The nanobody in this study covered a mostly helical surface of a YcfA-like protein from Bacillota. The surface joined a helix near the target's N-terminus, and the loop leading into it, with a helix near the C-terminus. Leucine and isoleucine side chains formed a nonpolar patch there, bordered by acidic and basic residues. None of the binders described here was made or assayed, so all structures and effects on binding are predictions.

Target sequence: MLLGKWDKLIRDILSENKNLRFDDLSKALIKMGYKEYQPKSGGSHYTYRKEKCMPITLPKQQPMNKAYIELVSNAVKQYLETEG

Starting nanobody (VHH): DVQLQASGGGSVQAGGSLRLSCVASQNLSDYYALGWYRQVPGSQRERVALIYIDVAVYAGSVEGRFTISRDNAKNSIYLQMNNLKPEDSAVYYCRAAHGRGYWGQGTQVTVSS

The two are predicted to dock like this:
């Protein structure tokens, strides 16, 4: 089975791969239609917003805390149910 | 377009088991996202189990009790449901998707205490 780059990313996020980085999660959210907002002055977290979805905040950190990977994994599950 | 036909529902006492089956009219291997969902009247349809390619994920309430699987040779998706609880009572729907998604008709599962 030939998997595209997006398919592999989705699979990795759903498996909650511990090697996922901020950039992987950010790219997935943006491709799923979230808009990225820079941290406010004094803040350290990027905010991702999409209409009719709960906002997601991610810190730029390595290793990425599992809780943030779970948040993005949940967004992927919703995306697969509605968009694809 | 694929047509999905779900079966295997029924009535069972708490602690029992059921196996749901969903047969696809076309080559199931073309669909990356396969799943089982359930709905109780008055509530939103909720995800029970999902396979994406080779990764299976489960709702927390069913993890360890339910197993989703596929058999591409039989064009079928299965949900093995063990240690059933009254709160598992719902209409269960199968889904297959690759971009666009298709739904089966529901099969009723009723678990009595």
């Amino acid at each position: 089975m030939l998997l595209g780059k997006w398919d592999k990313l989705i699979r990795d996020i759903l498996s909650e791969n511990k090697n996922l980085r901020f950039d992987d999660l950010s790219k997935a959210l943006i491709k799923m239609g979230y808009k990225e907002y820079q941290p406010k002055s004094g803040g350290s977290h990027y905010t991702y917003r999409k209409e009719k979805c709960m906002p997601i905040t991610l810190p730029k950190q390595q290793p990425m805390n599992k809780a943030y990977i779970e948040l993005v994994s949940n967004a992927v599950k919703q995306y697969l149910e509605t968009e694809g | 377009d694929v047509q999905l036909q779900a079966s295997g529902g029924g009535s069972v006492q708490a602690g029992g088991s059921l196996r749901l089956s969903c047969v696809a009219s076309q080559n199931l291997s073309d669909y990356y996202a396969l799943g089982w969902y359930r709905q109780v009247p008055g509530s939103q349809r909720e995800r029970v189990a999902l396979i994406y390619i080779d990764v299976a994920v489960y709702a927390g309430s069913v993890e360890g009790r339910f197993t989703i699987s596929r058999d591409n040779a039989k064009n079928s998706i299965y949900l093995q449901m063990n240690n059933l609880k009254p709160e598992d009572s719902a209409v269960y729907y199968c889904r297959a998707a690759h971009g666009r998604g298709y739904w089966g008709q529901g099969t009723q599962v009723t678990v009595s205490s």

Residues are numbered sequentially along each chain, not by an antibody numbering scheme.

In the starting model, the binder's CDR2 lay across the N-terminal helix. Binder Y52 hydrogen-bonded to target D7 and rested against D7, I10, R11, L14 and L80, while binder D54 formed a salt bridge with target R11. Binder V55 touched target R11, L14 and S15, and binder V57 touched target L14 and K77. Nearer the start of the target chain, binder Y32 met M1 and D7, and binder I53 met M1 and L3. On the C-terminal helix, target E81 was surrounded by the binder's framework residues Y37 and R47 and by R95 of CDR3.

Each mutant was built on, and compared with, the best design up to that point, called the reference. The starting nanobody was the first reference.

## Mutant 1: V55A

V55A, in CDR2, scored far below the reference. The valine had nestled against target R11, L14 and S15, and alanine lacks the methyl branches that gave it this reach. Lost packing was a plausible cause, though the mutant could not be placed reliably on the target, so its contacts were unknown.

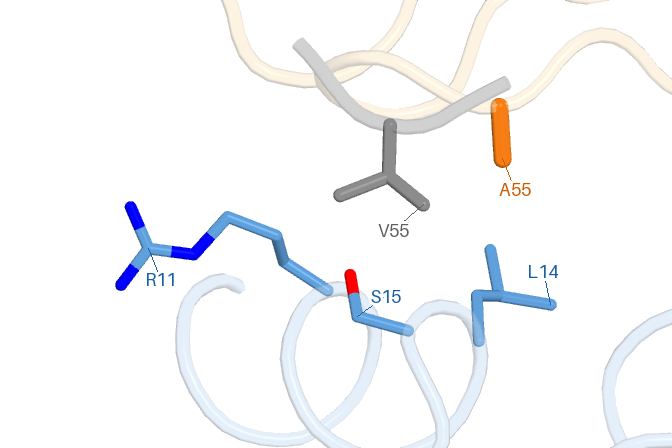
Binder mutation V55A beside target R11, L14 and S15, with the old side chain in gray, the new one in orange and the target's residues in blue. Here and below, any dashes link polar atoms that lie close in one sampled model; some don't hold up in repeat predictions, and the text doesn't count them.

## Mutant 2: D54N

D54N, also in CDR2, was predicted to be deleterious. Asparagine keeps the shape of aspartate but not its charge, and the salt bridge with target R11 dwindled to a glancing contact. The binder also shifted. Its Y52 traded the hydrogen bond to target D7 for one to E81 and reached K77, and its Y32 reached target L80, while binder Y37 and R47 lost their packing against target E81 and K77, respectively. The charge pair had probably helped to fix the binder's position.

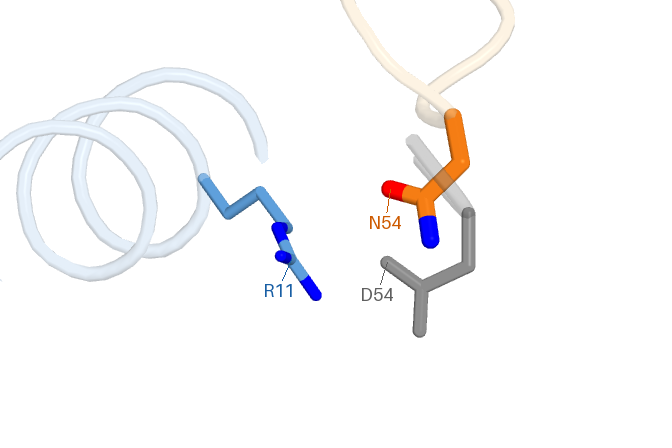
Binder mutation D54N, shown with target R11.

## Mutant 3: G99T

The CDR3 mutation G99T scored below the reference. The glycine had only brushed target E83 and G84, and the threonine brushed E83 alone, a difference too small to explain the result. Glycine may have allowed a backbone conformation or close approach that a branched residue did not.

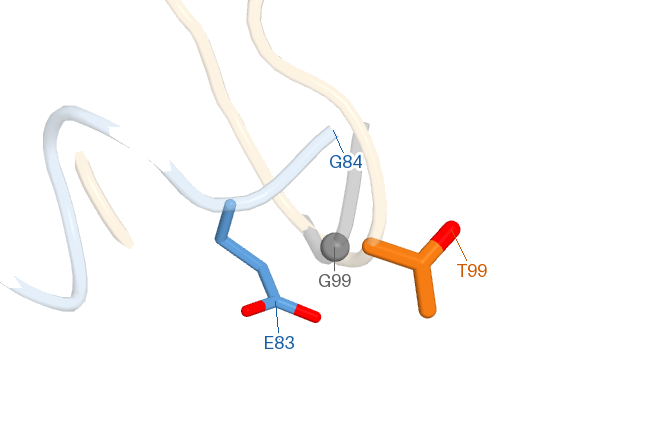
Binder mutation G99T, shown with target E83 and G84.

## Mutant 4: R95K

R95K, in CDR3, was predicted to destabilize the complex. The arginine had hydrogen-bonded to the backbone of target L80 and E81 and lain against E81. Lysine kept the positive charge but only the backbone bond to E81. Carbonyl oxygens are left exposed near the end of a helix, and arginine's broad guanidinium group was probably better able to span them than lysine's compact amino group.

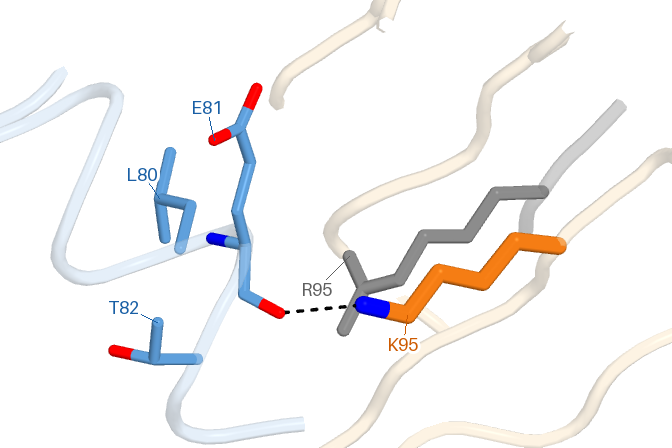
Binder mutation R95K, shown with target L80, E81 and T82.

## Mutant 5: Y52L

With Y52L, in CDR2, the binder scored below the reference. The leucine still touched target L14 and L80 and added K77, but it gave up the tyrosine's contacts with D7, I10 and R11. The binder settled into a different position, in which its L50 met target E81 while its Y37, R47 and I53 lost packing against target E81, K77 and L3, respectively. A nonpolar side chain was apparently not enough, and leucine seemed too short to cover the patch as the ring had.

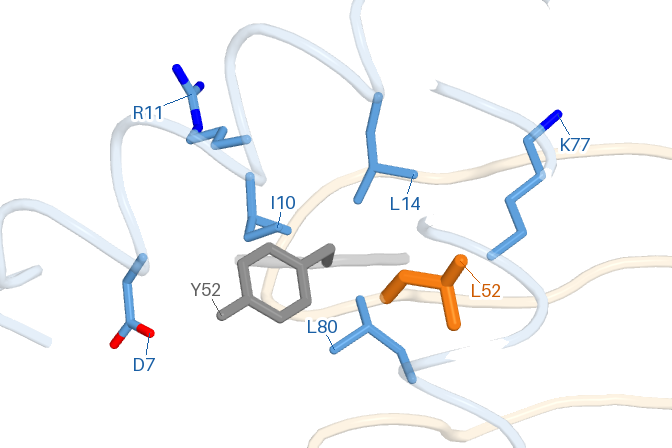
Binder mutation Y52L, shown with target D7, I10, R11, L14, K77 and L80.

## Mutant 6: Y52H and G99I

Y52H and G99I together were predicted to be strongly deleterious. One put a smaller, more polar ring where tyrosine had covered target I10, L14 and L80. The other put a bulky side chain where glycine had skimmed target E83 and G84. No dependable model of the complex emerged, and this mutant alone could not show which mutation was responsible.

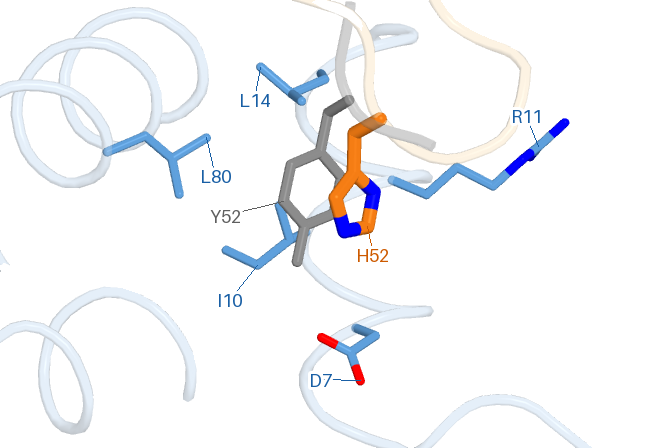
The binder's Y52H mutation, shown with target D7, I10, R11, L14 and L80.

## Mutant 7: Y52I and D54T

The pair Y52I and D54T scored far below the reference. It removed both the ring that had spanned the target's nonpolar patch and the charge that had paired with target R11. The binder's position became too uncertain to read contacts from. The result agreed with those for Y52L and D54N, but the loss could not be divided between the two mutations.

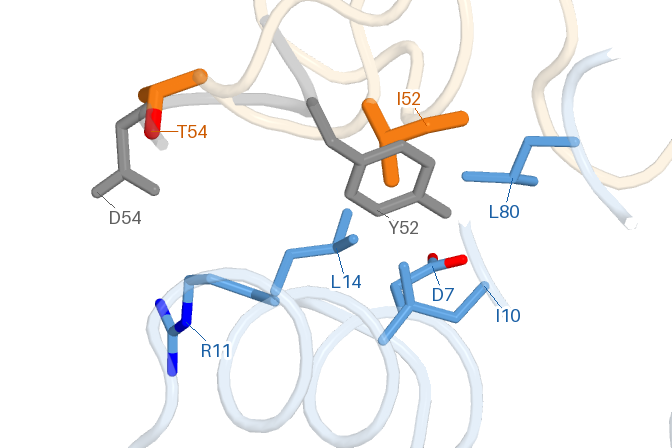
Binder mutations Y52I and D54T, shown with target D7, I10, R11, L14 and L80.

## Mutant 8: Y52H

On its own, Y52H was predicted to destabilize the complex severely, again leaving no trustworthy binding geometry. It was therefore enough to cause a large loss without G99I. Histidine is aromatic, but its ring nitrogens need hydrogen-bond partners, which the side chains of target I10, L14 and L80 cannot supply. Polarity within the ring was probably more costly here than the missing reach of leucine.

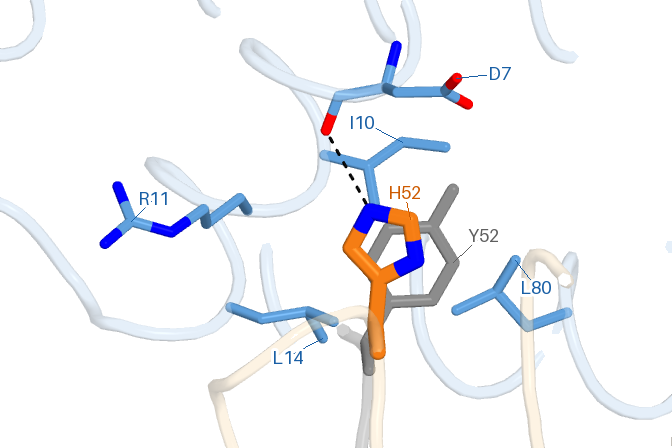
Binder mutation Y52H, shown with target D7, I10, R11, L14 and L80.

## Mutant 9: V55L and G99L

Combining V55L with G99L gave a mutant that scored far below the reference. Both mutations added bulk, one against target R11, L14 and S15 and the other near target E83 and G84. Crowding at either site was conceivable, but there was no convincing model of the complex in which to check it.

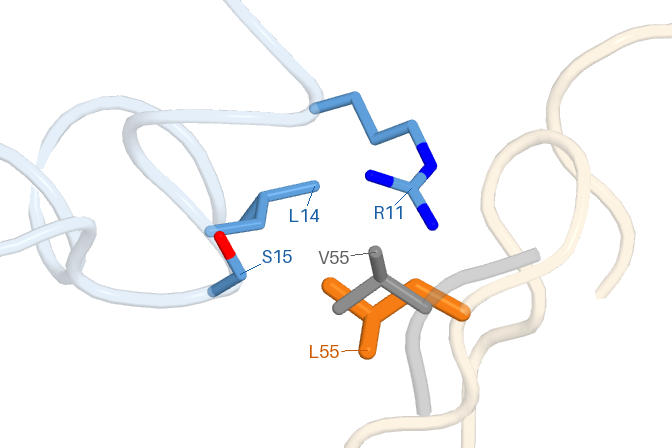
The binder's V55L mutation, shown with target R11, L14 and S15.

## Mutant 10: Y32S and D54F

Y32S in CDR1, paired with D54F, was predicted to be highly deleterious. Serine removed the ring that had leaned on target M1 and D7, and phenylalanine replaced the acidic partner of target R11 with a large, uncharged group. The mutant found no well-defined position on the target. Losing the salt bridge may have contributed, as with D54N, but neither mutation was tried alone.

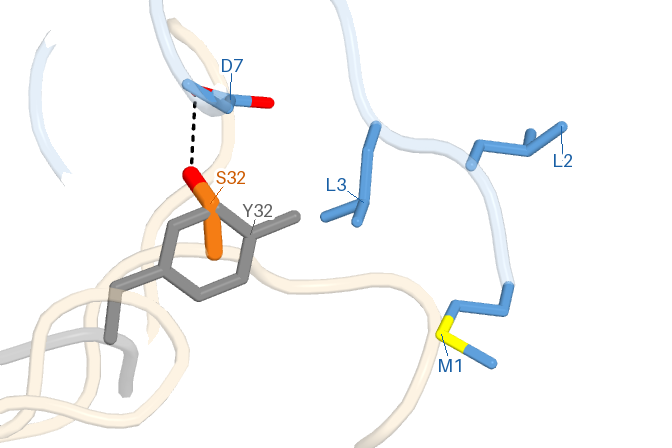
The binder's Y32S mutation, shown with target M1, L2, L3 and D7.

## Mutant 11: Y52F

Y52F was predicted to be beneficial and became the new reference. Phenylalanine lost the hydrogen bond to target D7 but kept the ring's packing against D7, I10, R11, L14 and L80. Binder D54 now also packed against target R11. The hydroxyl was thus dispensable, perhaps because its hydrogen bond had not repaid the cost of taking it out of water. Together with the leucine and histidine results, this suggested that the site suited a large, flat, nonpolar ring.

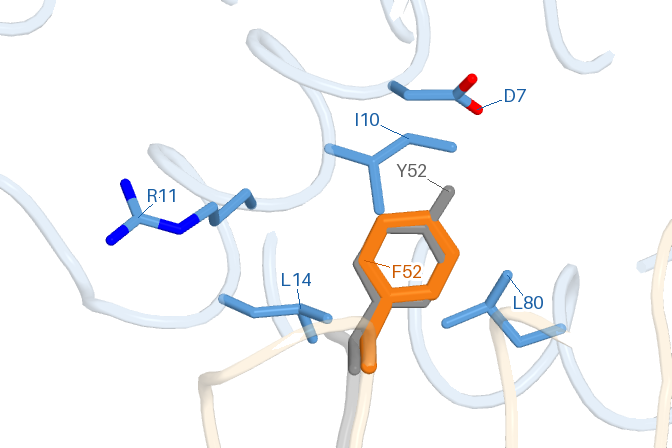
Binder mutation Y52F, shown with target D7, I10, R11, L14 and L80.

## Mutant 12: V55L

V55L, added to the Y52F reference, scored far below it. The leucine touched target R11, L14 and S15 just as valine had, and the only contact lost was between binder Y32 and target D7. These contacts did not account for so large a drop. Since alanine had also fared badly, the site may have depended on valine's particular size and branching.

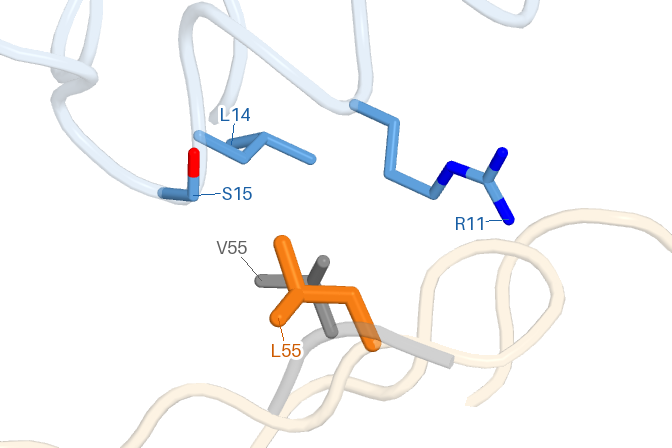
Binder mutation V55L, shown with target R11, L14 and S15.

## Mutant 13: Y32I

Y32I was predicted to be neutral and was not kept. In the Y52F reference, binder Y32 hydrogen-bonded to the backbone of target L2 and lay against L3 and D7. Isoleucine lost that bond and touched M1 and D7 instead, while binder I53 picked up contacts with target D7 and R11. This edge of the interface seemed able to exchange one set of contacts for another, with no need for a ring or hydroxyl.

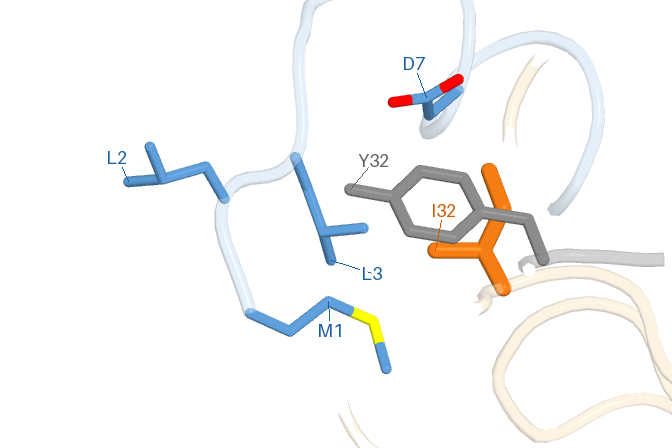
Binder mutation Y32I, shown with target M1, L2, L3 and D7.

## Mutant 14: V55G

A large destabilization of the complex was predicted for V55G. Glycine left no side chain to meet target R11, L14 and S15, and it may also have made CDR2 more flexible. As with alanine, the binder could not be positioned with any certainty, which fitted the idea that valine filled a space of a particular size.

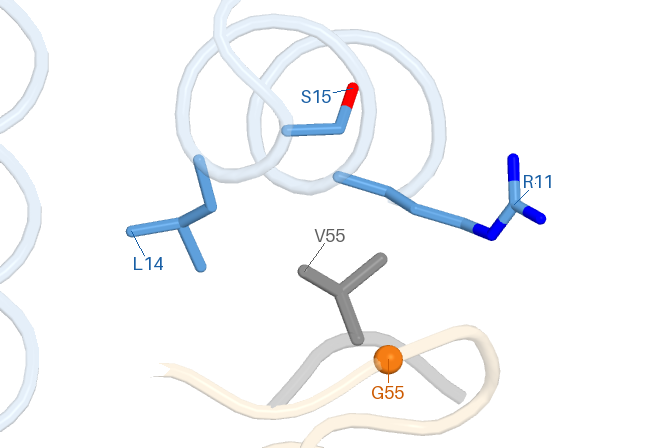
Binder mutation V55G, laid onto the earlier design's pose and shown with target R11, L14 and S15.

## Mutant 15: Y32L and A33T

The CDR1 pair Y32L and A33T scored above the reference and replaced it, joining Y52F. Leucine gave up the tyrosine's contacts with target L2, L3 and D7 and rested on M1, a good nonpolar match. The alanine had made no consistent contact, whereas threonine lightly touched target L80 and G84. Binder L50 also gained packing against target L80. Better coverage around L80 may have helped, but neither mutation was isolated, so the gain belonged to the pair.

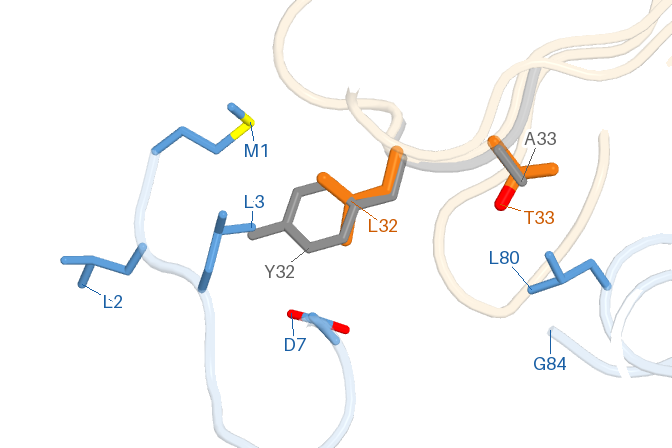
Binder mutations Y32L and A33T, shown with target M1, L2, L3, D7, L80 and G84.

## Mutant 16: H98A

H98A, in CDR3, scored about level with the new reference and was not carried forward. The histidine had only grazed target G84, and alanine made no lasting contact. A hydrogen bond between the backbones of binder G99 and target G84 also disappeared. These contacts with the target's last residue appeared to contribute little.

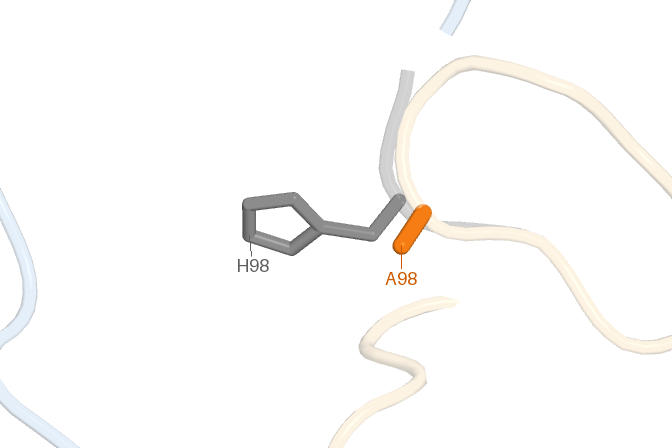
Binder mutation H98A, with no target residue close enough to be drawn.

## Mutant 17: V55Y

V55Y was predicted to be strongly deleterious. Tyrosine kept the contacts with target L14 and S15 but lost R11, and neighboring binder D54 also stopped packing against R11. The ring was probably too large for the space and disturbed the fit of CDR2 around that arginine. Smaller and larger replacements for valine had now fared similarly badly.

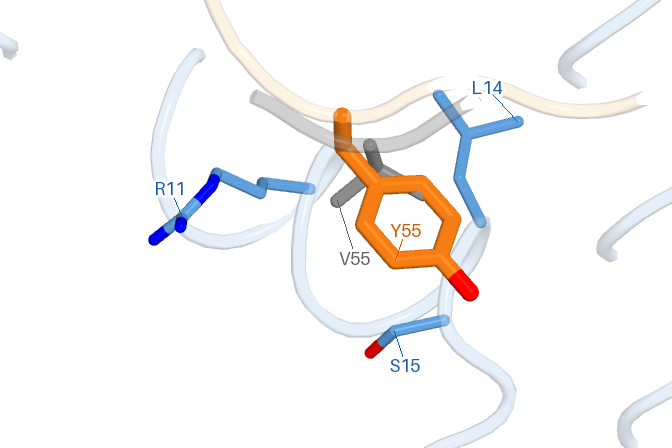
Binder mutation V55Y, shown with target R11, L14 and S15.

## The resulting design

The best design was mutant 15, carrying Y32L, A33T and Y52F. It scored far above the starting nanobody, although its interface was predicted with only moderate confidence.

Final sequence: DVQLQASGGGSVQAGGSLRLSCVASQNLSDYLTLGWYRQVPGSQRERVALIFIDVAVYAGSVEGRFTISRDNAKNSIYLQMNNLKPEDSAVYYCRAAHGRGYWGQGTQVTVSS

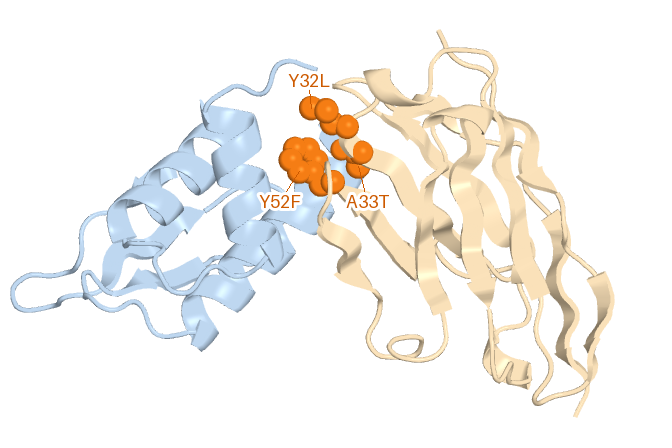
The whole final complex, with the target in pale blue, the binder in pale orange and the side chains that differ from the start as orange spheres.

## What the predictions favored

The predictions favored an interface built around CDR2. Binder position 52 did best with phenylalanine, covering target I10, L14 and L80 and reaching D7 and R11. Position 54 preferred aspartate, paired with target R11, and position 55 preferred valine, fitted against target R11, L14 and S15. On the C-terminal helix, arginine at binder position 95 was favored over lysine for bonding to the backbone of target L80 and E81. The binder's Y37 and R47 also held target E81, and its L50, I53 and V57 added nonpolar packing, but none of these was varied.

The edges were more forgiving. Binder position 32 accepted an aliphatic side chain near target M1, with L32 and T33 favored as a pair, and position 98 did not need its histidine. Glycine remained the best choice tried at position 99. The changes to avoid, by these predictions, were a polar ring or an aliphatic residue at 52, loss of the negative charge at 54, lysine at 95, and any smaller or larger side chain at 55.